Scientist: The target is a DUF2249 domain-containing protein from a Gammaproteobacteria bacterium.

Target sequence: MNKRHLDVRGLEAPEPLEKILGELDSLKTDQQLEVTHWREPLLLYPVLEKKGWQHSTEYDEKTRVYLIRIWKGSL

Starting nanobody, numbered sequentially along the chain: EVQLVESGGGLVQPGRSLTLSCAASGFTISDYYMGWYRQAPGKQRELVAAILGGSTEYADSVKGRFTISRDNAKNSIYLQMNSLRPEDTALYYCAAQGIYGDYRTYWGQGTQVTVSS

Structure prediction before any mutation:
Amino acid sequence: MNKRHLDVRGLEAPEPLEKILGELDSLKTDQQLEVTHWREPLLLYPVLEKKGWQHSTEYDEKTRVYLIRIWKGSL
Amino acid sequence: EVQLVESGGGLVQPGRSLTLSCAASGFTISDYYMGWYRQAPGKQRELVAAILGGSTEYADSVKGRFTISRDNAKNSIYLQMNSLRPEDTALYYCAAQGIYGDYRTYWGQGTQVTVSS
């Protein structure tokens, strides 16, 4: 499937949320957004759920990086 | 018109407390990602605390000392700052970010907090 990547490392809040939401507005139903972040974006998840986005988050202990995947799917 | 008005800043001694207030008008805060940010001279603006619905987030440097809260009836958010330290000295900003359609952040004018002997 098509993946779009967004790296928000080095950006201070609220810039990561602003950029993520902006990318999601143009994300097609056959695309996935992959976000790289230094911190787990806990307040992003309620927003995604309210807007009907699916999400999953992985943490890589070696790099200390969170990978957040977001896609539009069936419930 | 969206407006955010901060108050409650001042000069305090280390170890003391302050409460900051932010009154919002032109929108209902319950639909917004609301936050407190600070900027010290020569430094980048940083998140202090944020609130959305029933969830909160804090910068590591303030966890256990600062508490964000919201009063929907007064359309306001607050920042309780306890055990203040000189490194908390900064201009504190209230900010609102919409989650429906317009994701730009709206900022208040800021209120100065100075922690010094």

Colleague: All structures and binding effects here are computational predictions, not experimental measurements.

Scientist: The first trial makes Tyr58Phe/Tyr103Pro/Arg104Leu in the binder. In CDR3, Tyr103 lies against target Leu21, Gly22 and Asp25 and hydrogen-bonds to Asp25, while Arg104 grazes target Glu18. Tyr58 in CDR2 has no steady contact. Do these mutations help or hurt binding?

Colleague: They are predicted to hurt. The variant has no reliable pose, so its contacts are unknown. Proline removes the aromatic ring and hydroxyl and constrains the backbone, a plausible cost, but the three mutations cannot be separated.

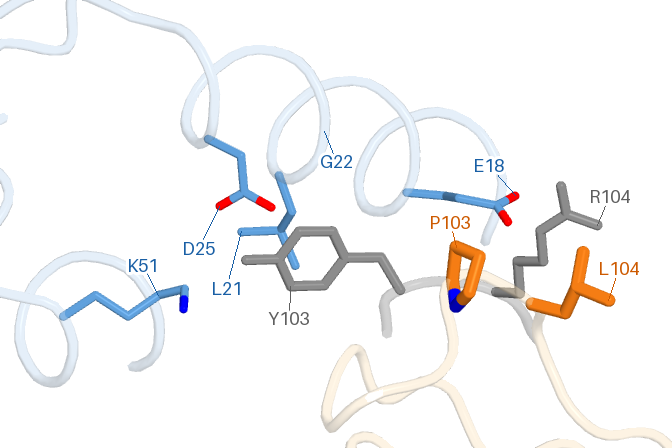
Tyr103Pro/Arg104Leu overlaid on the earlier pose, with old side chains gray, new ones orange, and target Glu18, Leu21, Gly22, Asp25 and Lys51 blue. Only one of the repeated predictions is pictured each time, with dashes for its possible hydrogen bonds; a bond that most other predictions lack is treated as absent in the text.

Scientist: The starting design remains the reference. Its CDR3 Tyr100 brushes target Lys50 and Lys51. What would you expect Tyr100Gln to do to binding?

Colleague: Probably weaken it, according to the prediction. No dependable pose emerges. An aromatic ring can lie along the hydrocarbon part of a lysine, and flexible, polar glutamine may be a poor substitute.

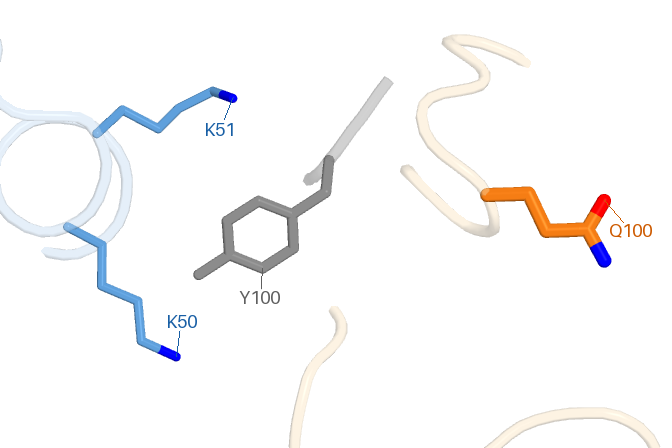
Tyr100Gln overlaid on the earlier pose, beside target Lys50 and Lys51.

Scientist: Next is Leu52Val/Gln97Leu/Asp102Asn. Leu52 in CDR2 just reaches target Leu43 and Val47. In CDR3, Gln97 rests on target Leu17, and Asp102 has no lasting contact. Does this make a better or a worse binder?

Colleague: A better binder, as modelled, and it becomes the reference. Val52 sits more fully against target Leu43 and Val47, Leu97 contacts Glu18 as well as Leu17, and Asn102 still has no steady partner. Valine and leucine may fit these largely nonpolar helical surfaces better, though the gain belongs to the set.

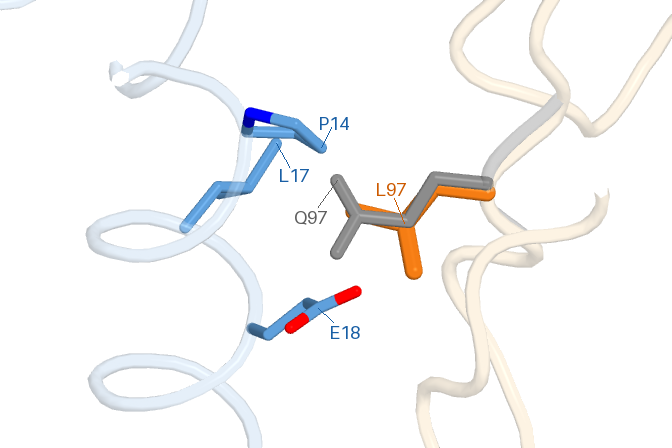
Gln97Leu with target Pro14, Leu17 and Glu18.

Scientist: Now Thr56Ile/Ile99Val/Tyr100Leu. Thr56 in CDR2 grazes target Leu43. In CDR3, Ile99 presses against target Val47 and Lys50, with a backbone hydrogen bond to Lys51, and Tyr100 brushes both lysines. Is binding worse or better?

Colleague: Worse, in the prediction. Ile56 still only grazes target Leu43, while Val99 and Leu100 have no steady contact. The binder also loses the Val52 contact with target Val47, the Ser55 contact with Pro46 and the Tyr103 hydrogen bond to Asp25. New packing of binder Asp31 on target Lys50 and binder Leu97 on target Leu21 apparently cannot compensate.

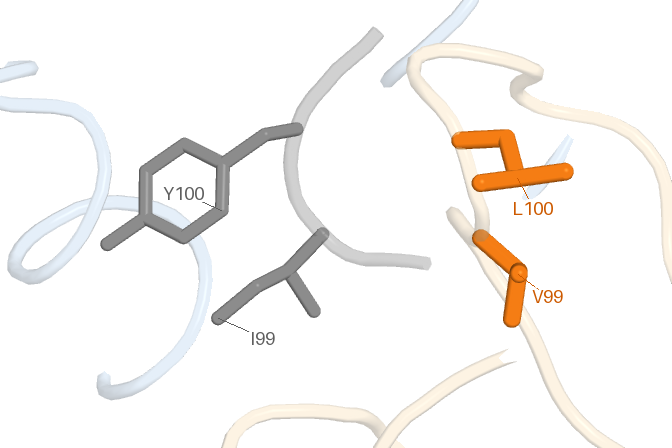
Ile99Val/Tyr100Leu, with the old binder overlaid on the new pose.

Scientist: Does Ile99Val alone weaken the interaction? The reference isoleucine has those same contacts with target Val47, Lys50 and Lys51.

Colleague: Yes, it weakens the computed interaction. Val99 keeps no steady contact, and binder Ser55 loses its packing on target Pro46. Valine is only one carbon smaller, which suggests that this position is sensitive to exact shape.

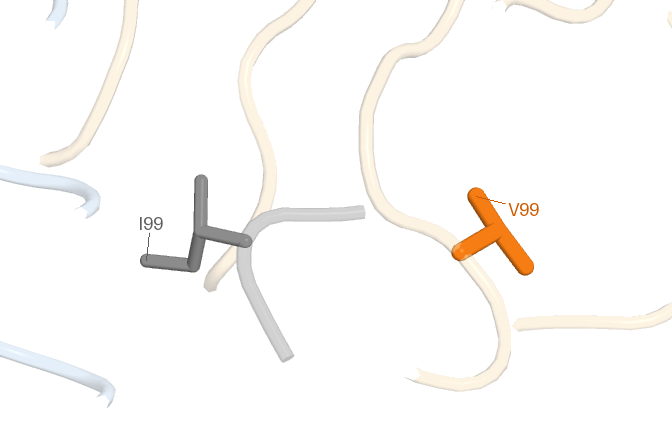
Ile99Val, with the old binder overlaid on the new pose.

Scientist: Ile99Tyr puts an aromatic ring in place of that isoleucine on target Val47 and Lys50. Does it help or hurt?

Colleague: It hurts predicted binding. Tyr99 retains both contacts and the backbone hydrogen bond to target Lys51, though binder Ser55 again loses its packing on target Pro46. Reaching the same partners seems insufficient, perhaps because the ring seats the binder differently.

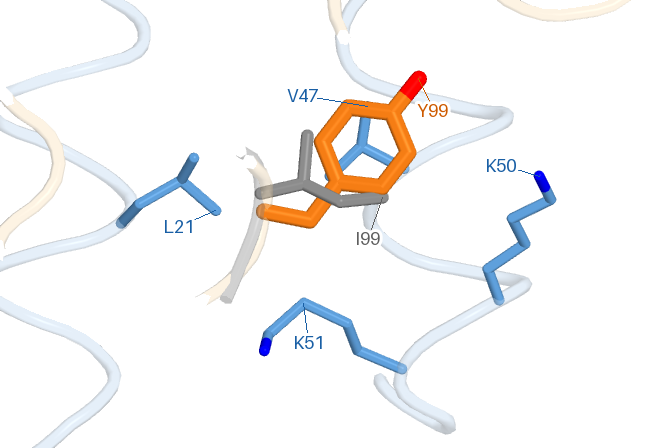
Ile99Tyr with target Leu21, Val47, Lys50 and Lys51.

Scientist: Consider Asp31Asn/Tyr100Arg/Tyr103Arg. Asp31 in CDR1 forms a salt bridge with target Lys50, Tyr100 skims Lys50 and Lys51, and Tyr103 covers Leu21, Gly22 and Asp25. What should happen to binding strength?

Colleague: It is expected to fall sharply, and no trustworthy pose remains. Removing a negative charge and adding positive ones near the target's lysines could be unfavorable, as could losing two rings. No single mutation can be blamed.

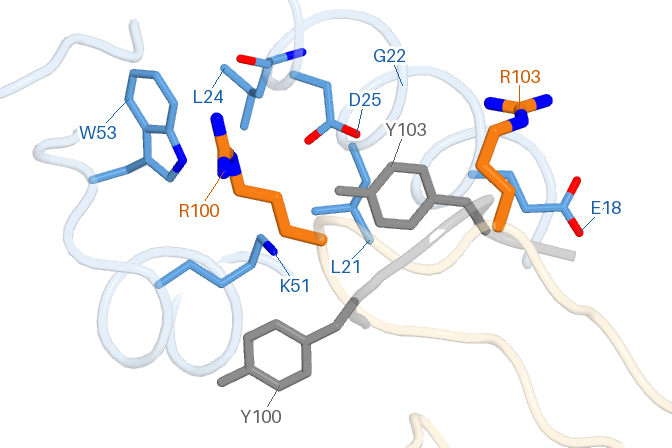
Tyr100Arg/Tyr103Arg overlaid on the earlier pose, near target Leu21, Gly22, Asp25 and Lys51.

Scientist: Thr56Ile now comes alone, at the CDR2 position that grazes target Leu43. Is this a better or a worse binder?

Colleague: Neither; it stays comparable in the prediction, and the reference keeps threonine. Ile56 makes the same glancing contact, so its extra nonpolar surface probably goes unused.

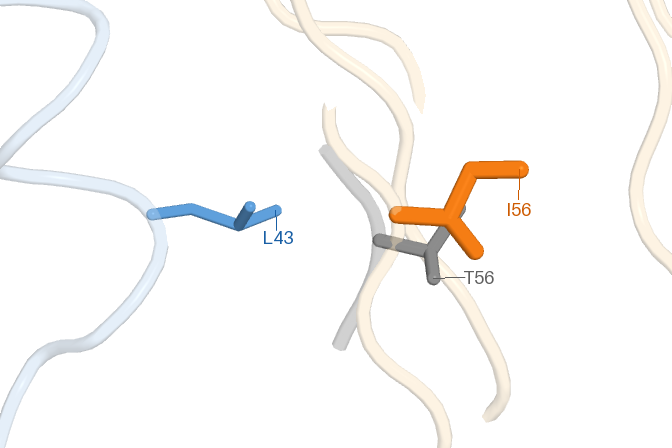
Thr56Ile beside target Leu43.

Scientist: Tyr32 in the binder's CDR1 has no steady target contact. Is binding worse or better with Tyr32Trp?

Colleague: Better, as computed, and Trp32 joins the reference. It has no steady contact either, but others appear. Binder Tyr33 meets target Pro14, framework Tyr37 hydrogen-bonds to the backbone of target Ala13, and binder Glu57 forms a salt bridge with target Arg39. The larger ring may act indirectly, by adjusting how the binding surface sits.

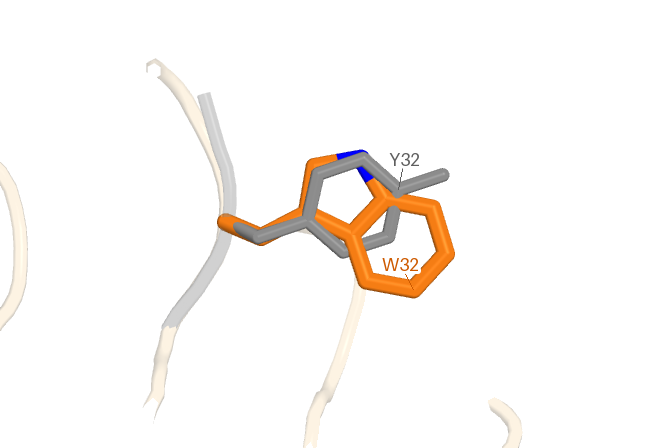
Tyr32Trp, with no target residue close enough to be drawn.

Scientist: In this reference, Ile99 contacts target Leu21, Val47 and Lys50, and its backbone bonds to Lys51. Does Ile99Val weaken the interaction here?

Colleague: Yes, the modelled interaction weakens. Val99 keeps target Leu21, Val47 and the hydrogen bond but loses Lys50, consistent with a shorter side chain filling the site less well.

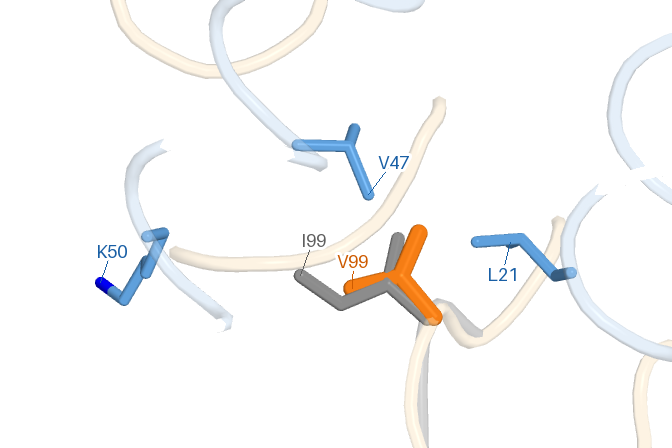
Ile99Val with target Leu21, Val47 and Lys50.

Scientist: Next comes Glu57Ile/Ile99Trp/Tyr103Phe. Glu57 in CDR2 pairs with target Arg39 and leans on Leu43, Ile99 has the contacts just described, and Tyr103 spans target Glu18, Leu21, Gly22 and Asp25. Does the combination help or hurt?

Colleague: It hurts predicted binding greatly, leaving no reliable pose. Isoleucine cannot form the salt bridge, phenylalanine lacks the hydroxyl for bonding to target Asp25, and tryptophan may crowd its site. Any of these could contribute.

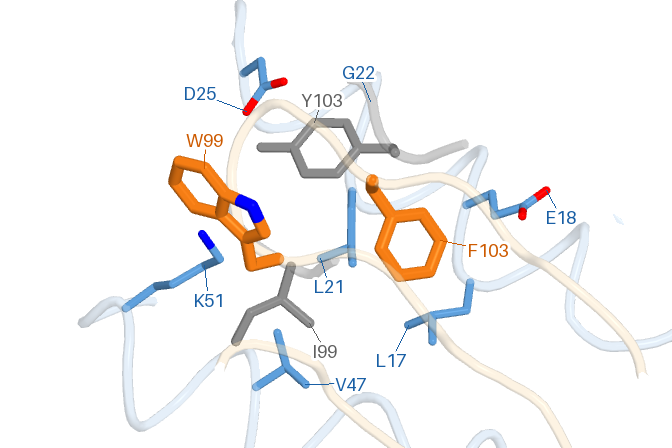
Ile99Trp/Tyr103Phe with target residues including Leu21, Asp25, Val47 and Lys51.

Scientist: Binder Leu97 rests against target Leu17 and Glu18. What would you expect from Leu97Asn?

Colleague: Much weaker predicted binding. Asn97 only skims target Glu18, binder Tyr33 loses target Pro14, and binder Tyr37 loses its hydrogen bond to target Ala13. Asparagine is roughly similar to leucine in shape but polar, so nonpolar contact with target Leu17 probably supports the surrounding interface too.

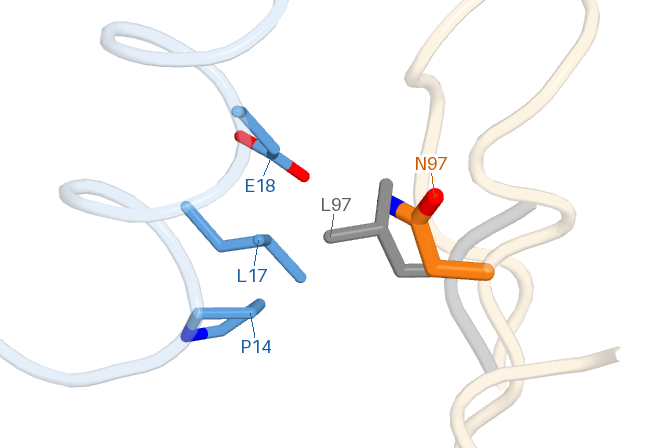
Leu97Asn with target Pro14, Leu17 and Glu18.

Scientist: Ser55 in CDR2 lightly touches target Leu43 and Pro46. Does Ser55Ala make a better or a worse binder?

Colleague: A better binder, by prediction, and it becomes the reference. Ala55 settles against target Pro46. A small side chain without a hydroxyl likely suits the nonpolar proline ring.

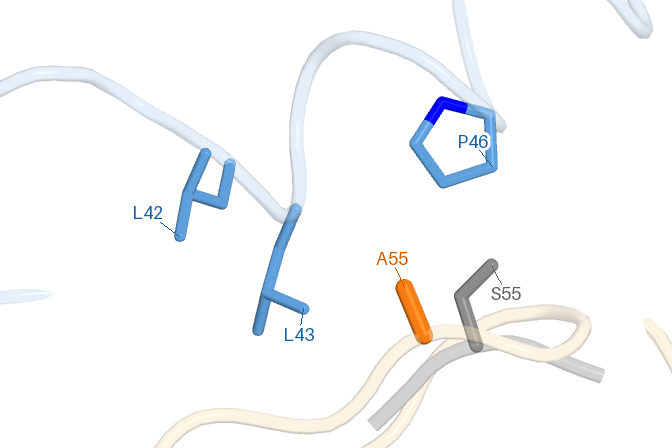
Ser55Ala with target Leu42, Leu43 and Pro46.

Scientist: Binder Tyr100 now lies against target Lys51. Is binding worse or better with Tyr100Leu alone?

Colleague: Worse, as modelled. Leu100 scarcely reaches that lysine, although binder Tyr103 gains a hydrogen bond to it. Since both glutamine and leucine fall short, the flat tyrosine ring may matter more than nonpolar character alone.

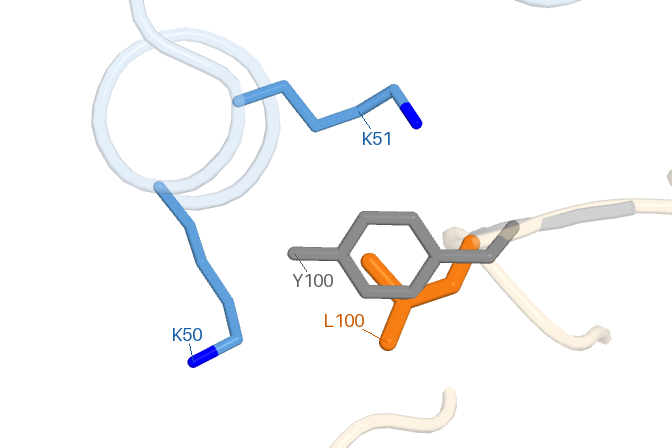
Tyr100Leu beside target Lys50 and Lys51.

Scientist: Take Val52Met/Tyr100Trp/Tyr103Leu. Val52 sits on target Leu43 and Val47, Tyr100 on Lys51, and Tyr103 on Leu21, Gly22 and Asp25, with its hydrogen bond. Does this weaken the interaction?

Colleague: Yes, the computed interaction is far weaker. Met52 and Trp100 each add contact with target Lys50, but Leu103 retains only Leu21. Losing the tyrosine's coverage and hydrogen bond may outweigh the additions, though the two larger side chains could carry their own costs.

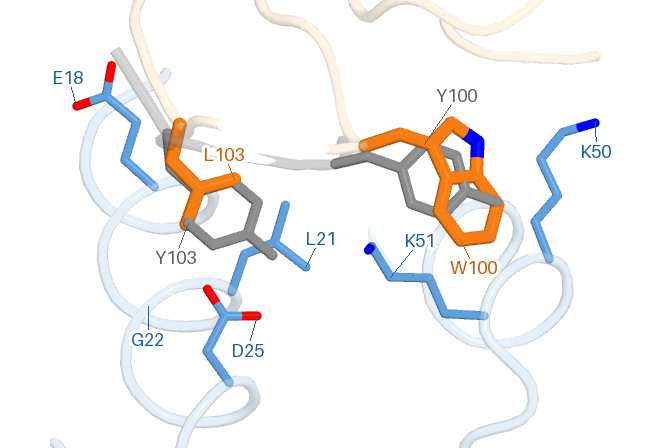
Tyr100Trp/Tyr103Leu with target Glu18, Leu21, Gly22, Asp25, Lys50 and Lys51.

Scientist: With Ala55 in the reference, Ile99 contacts target Val47 and keeps its backbone bond to Lys51. Does Ile99Val help or hurt in this setting?

Colleague: It is again predicted to hurt. Val99 keeps both interactions and adds target Leu21, while binder Val52 loses target Val47. The valine's own contacts do not explain the result; a subtle shift in fit might.

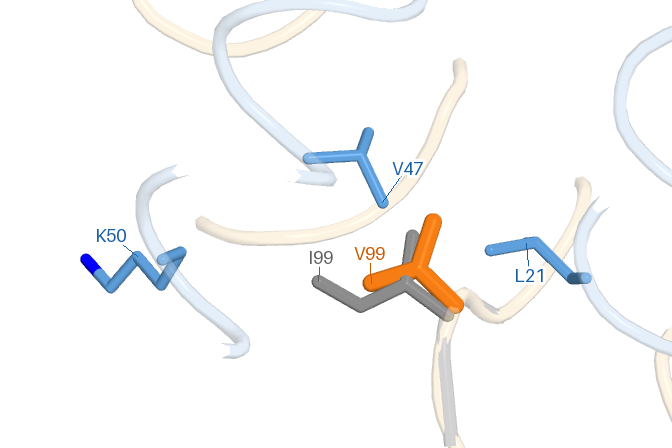
Ile99Val near target Leu21, Val47 and Lys50.

Scientist: Binder Thr56 still grazes target Leu43. What would Thr56Leu do to binding, if anything?

Colleague: Probably nothing, as the prediction is about level, and the reference stands. Leu56 only brushes that target leucine, as isoleucine does, suggesting that this position is peripheral.

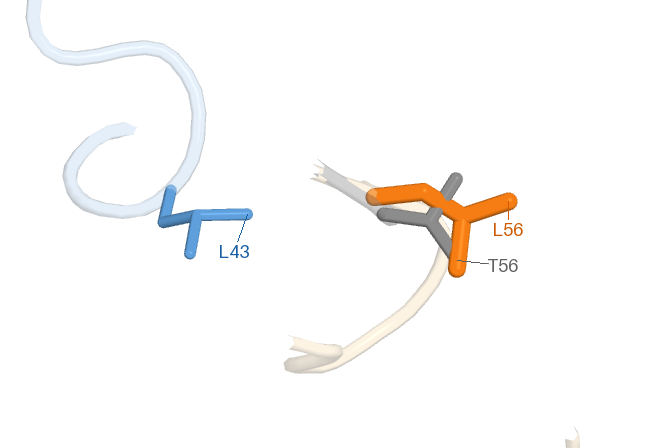
Thr56Leu beside target Leu43.

Scientist: Thr105 in CDR3 rests on target Pro14 and hydrogen-bonds to Glu18 through both backbone and side chain. Does Thr105Arg give a better or a worse binder?

Colleague: A worse binder, as computed. Arg105 contacts both target residues and forms a salt bridge with Glu18 in place of the two hydrogen bonds. Binder Val52 also trades target Val47 for Pro46, and binder Ala55 gains target Leu43. Threonine's compact bonding may position the loop better than a long, flexible charged side chain.

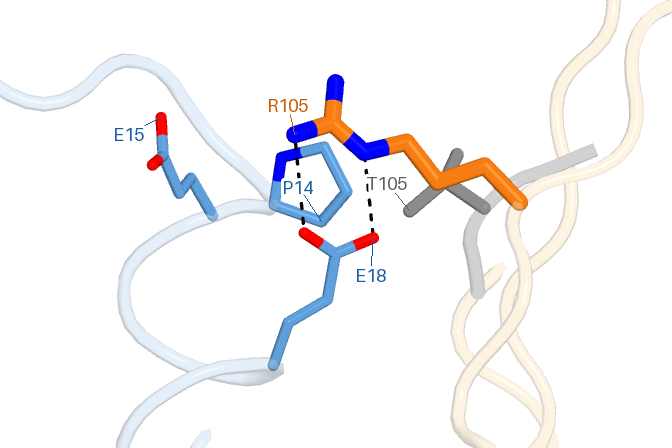
Thr105Arg with target Pro14, Glu15 and Glu18.

Scientist: Ala50 in the binder's CDR2 only just reaches target Leu43. Is binding worse or better with Ala50Phe?

Colleague: Worse, in the prediction. Phe50 contacts target Pro14, Leu17 and Leu43. Binder Tyr33 trades target Pro14 for Val47 and a hydrogen bond to the Leu43 backbone, and binder Trp107 gains Pro14. However, binder Leu97 loses target Leu17 and binder Val52 loses target Val47, so the ring seems to displace useful packing.

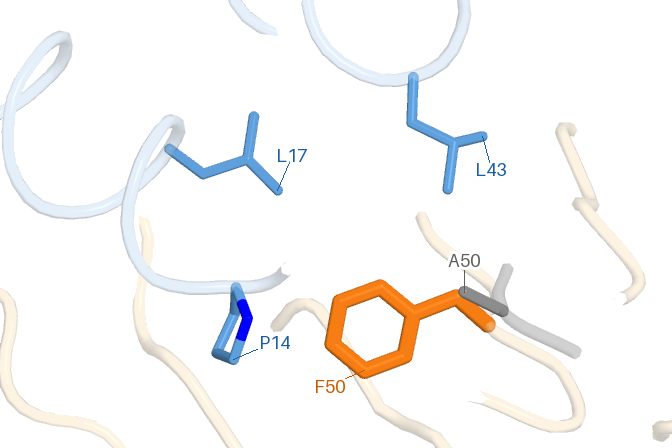
Ala50Phe with target Pro14, Leu17 and Leu43.

Scientist: Which design is best overall?

Colleague: The reference carrying Tyr32Trp/Leu52Val/Ser55Ala/Gln97Leu/Asp102Asn. It is predicted to bind far better than the start, with moderate confidence in the modelled interface.

Final sequence: EVQLVESGGGLVQPGRSLTLSCAASGFTISDWYMGWYRQAPGKQRELVAAIVGGATEYADSVKGRFTISRDNAKNSIYLQMNSLRPEDTALYYCAALGIYGNYRTYWGQGTQVTVSS

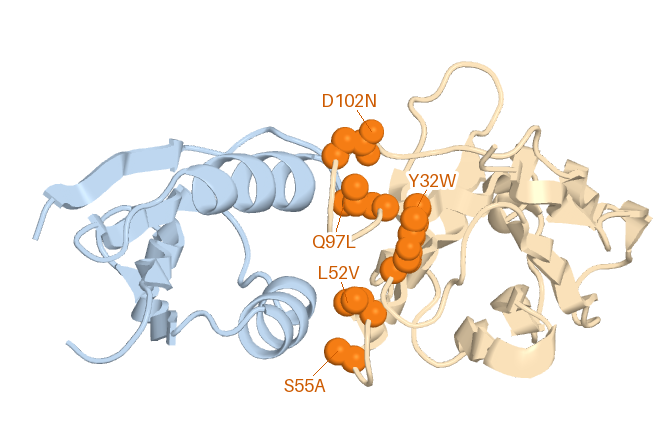
The final complex, with the target pale blue, the binder pale orange and side chains that differ from the start as orange spheres.

Scientist: What does this target want from a binder?

Colleague: The predictions favor closely fitted nonpolar side chains against its helices: binder Leu97 on target Leu17, Ile99 on Val47, Val52 on Leu43 and Val47, and Ala55 on Pro46. Single mutations support the choices at binder positions 97, 99 and 55, whereas Val52 is judged only in combinations.

Around these, they favor binder Tyr100 along target Lys51, Thr105 hydrogen-bonded to target Glu18, and Trp32 as apparent indirect support. Binder Tyr33 and Tyr37 cover the target loop at Ala13 and Pro14. Binder Tyr103, bonded to target Asp25, and Asp31, paired with target Lys50, look worth keeping, though neither is changed alone.

On the binder, the predictions argue against a polar residue at 97, valine or tyrosine at 99, loss of the ring at 100, arginine at 105 and a bulky ring at 50. Larger nonpolar side chains at 56 make little difference. Avoid adding a contact at the expense of the packing and hydrogen bonds already in place.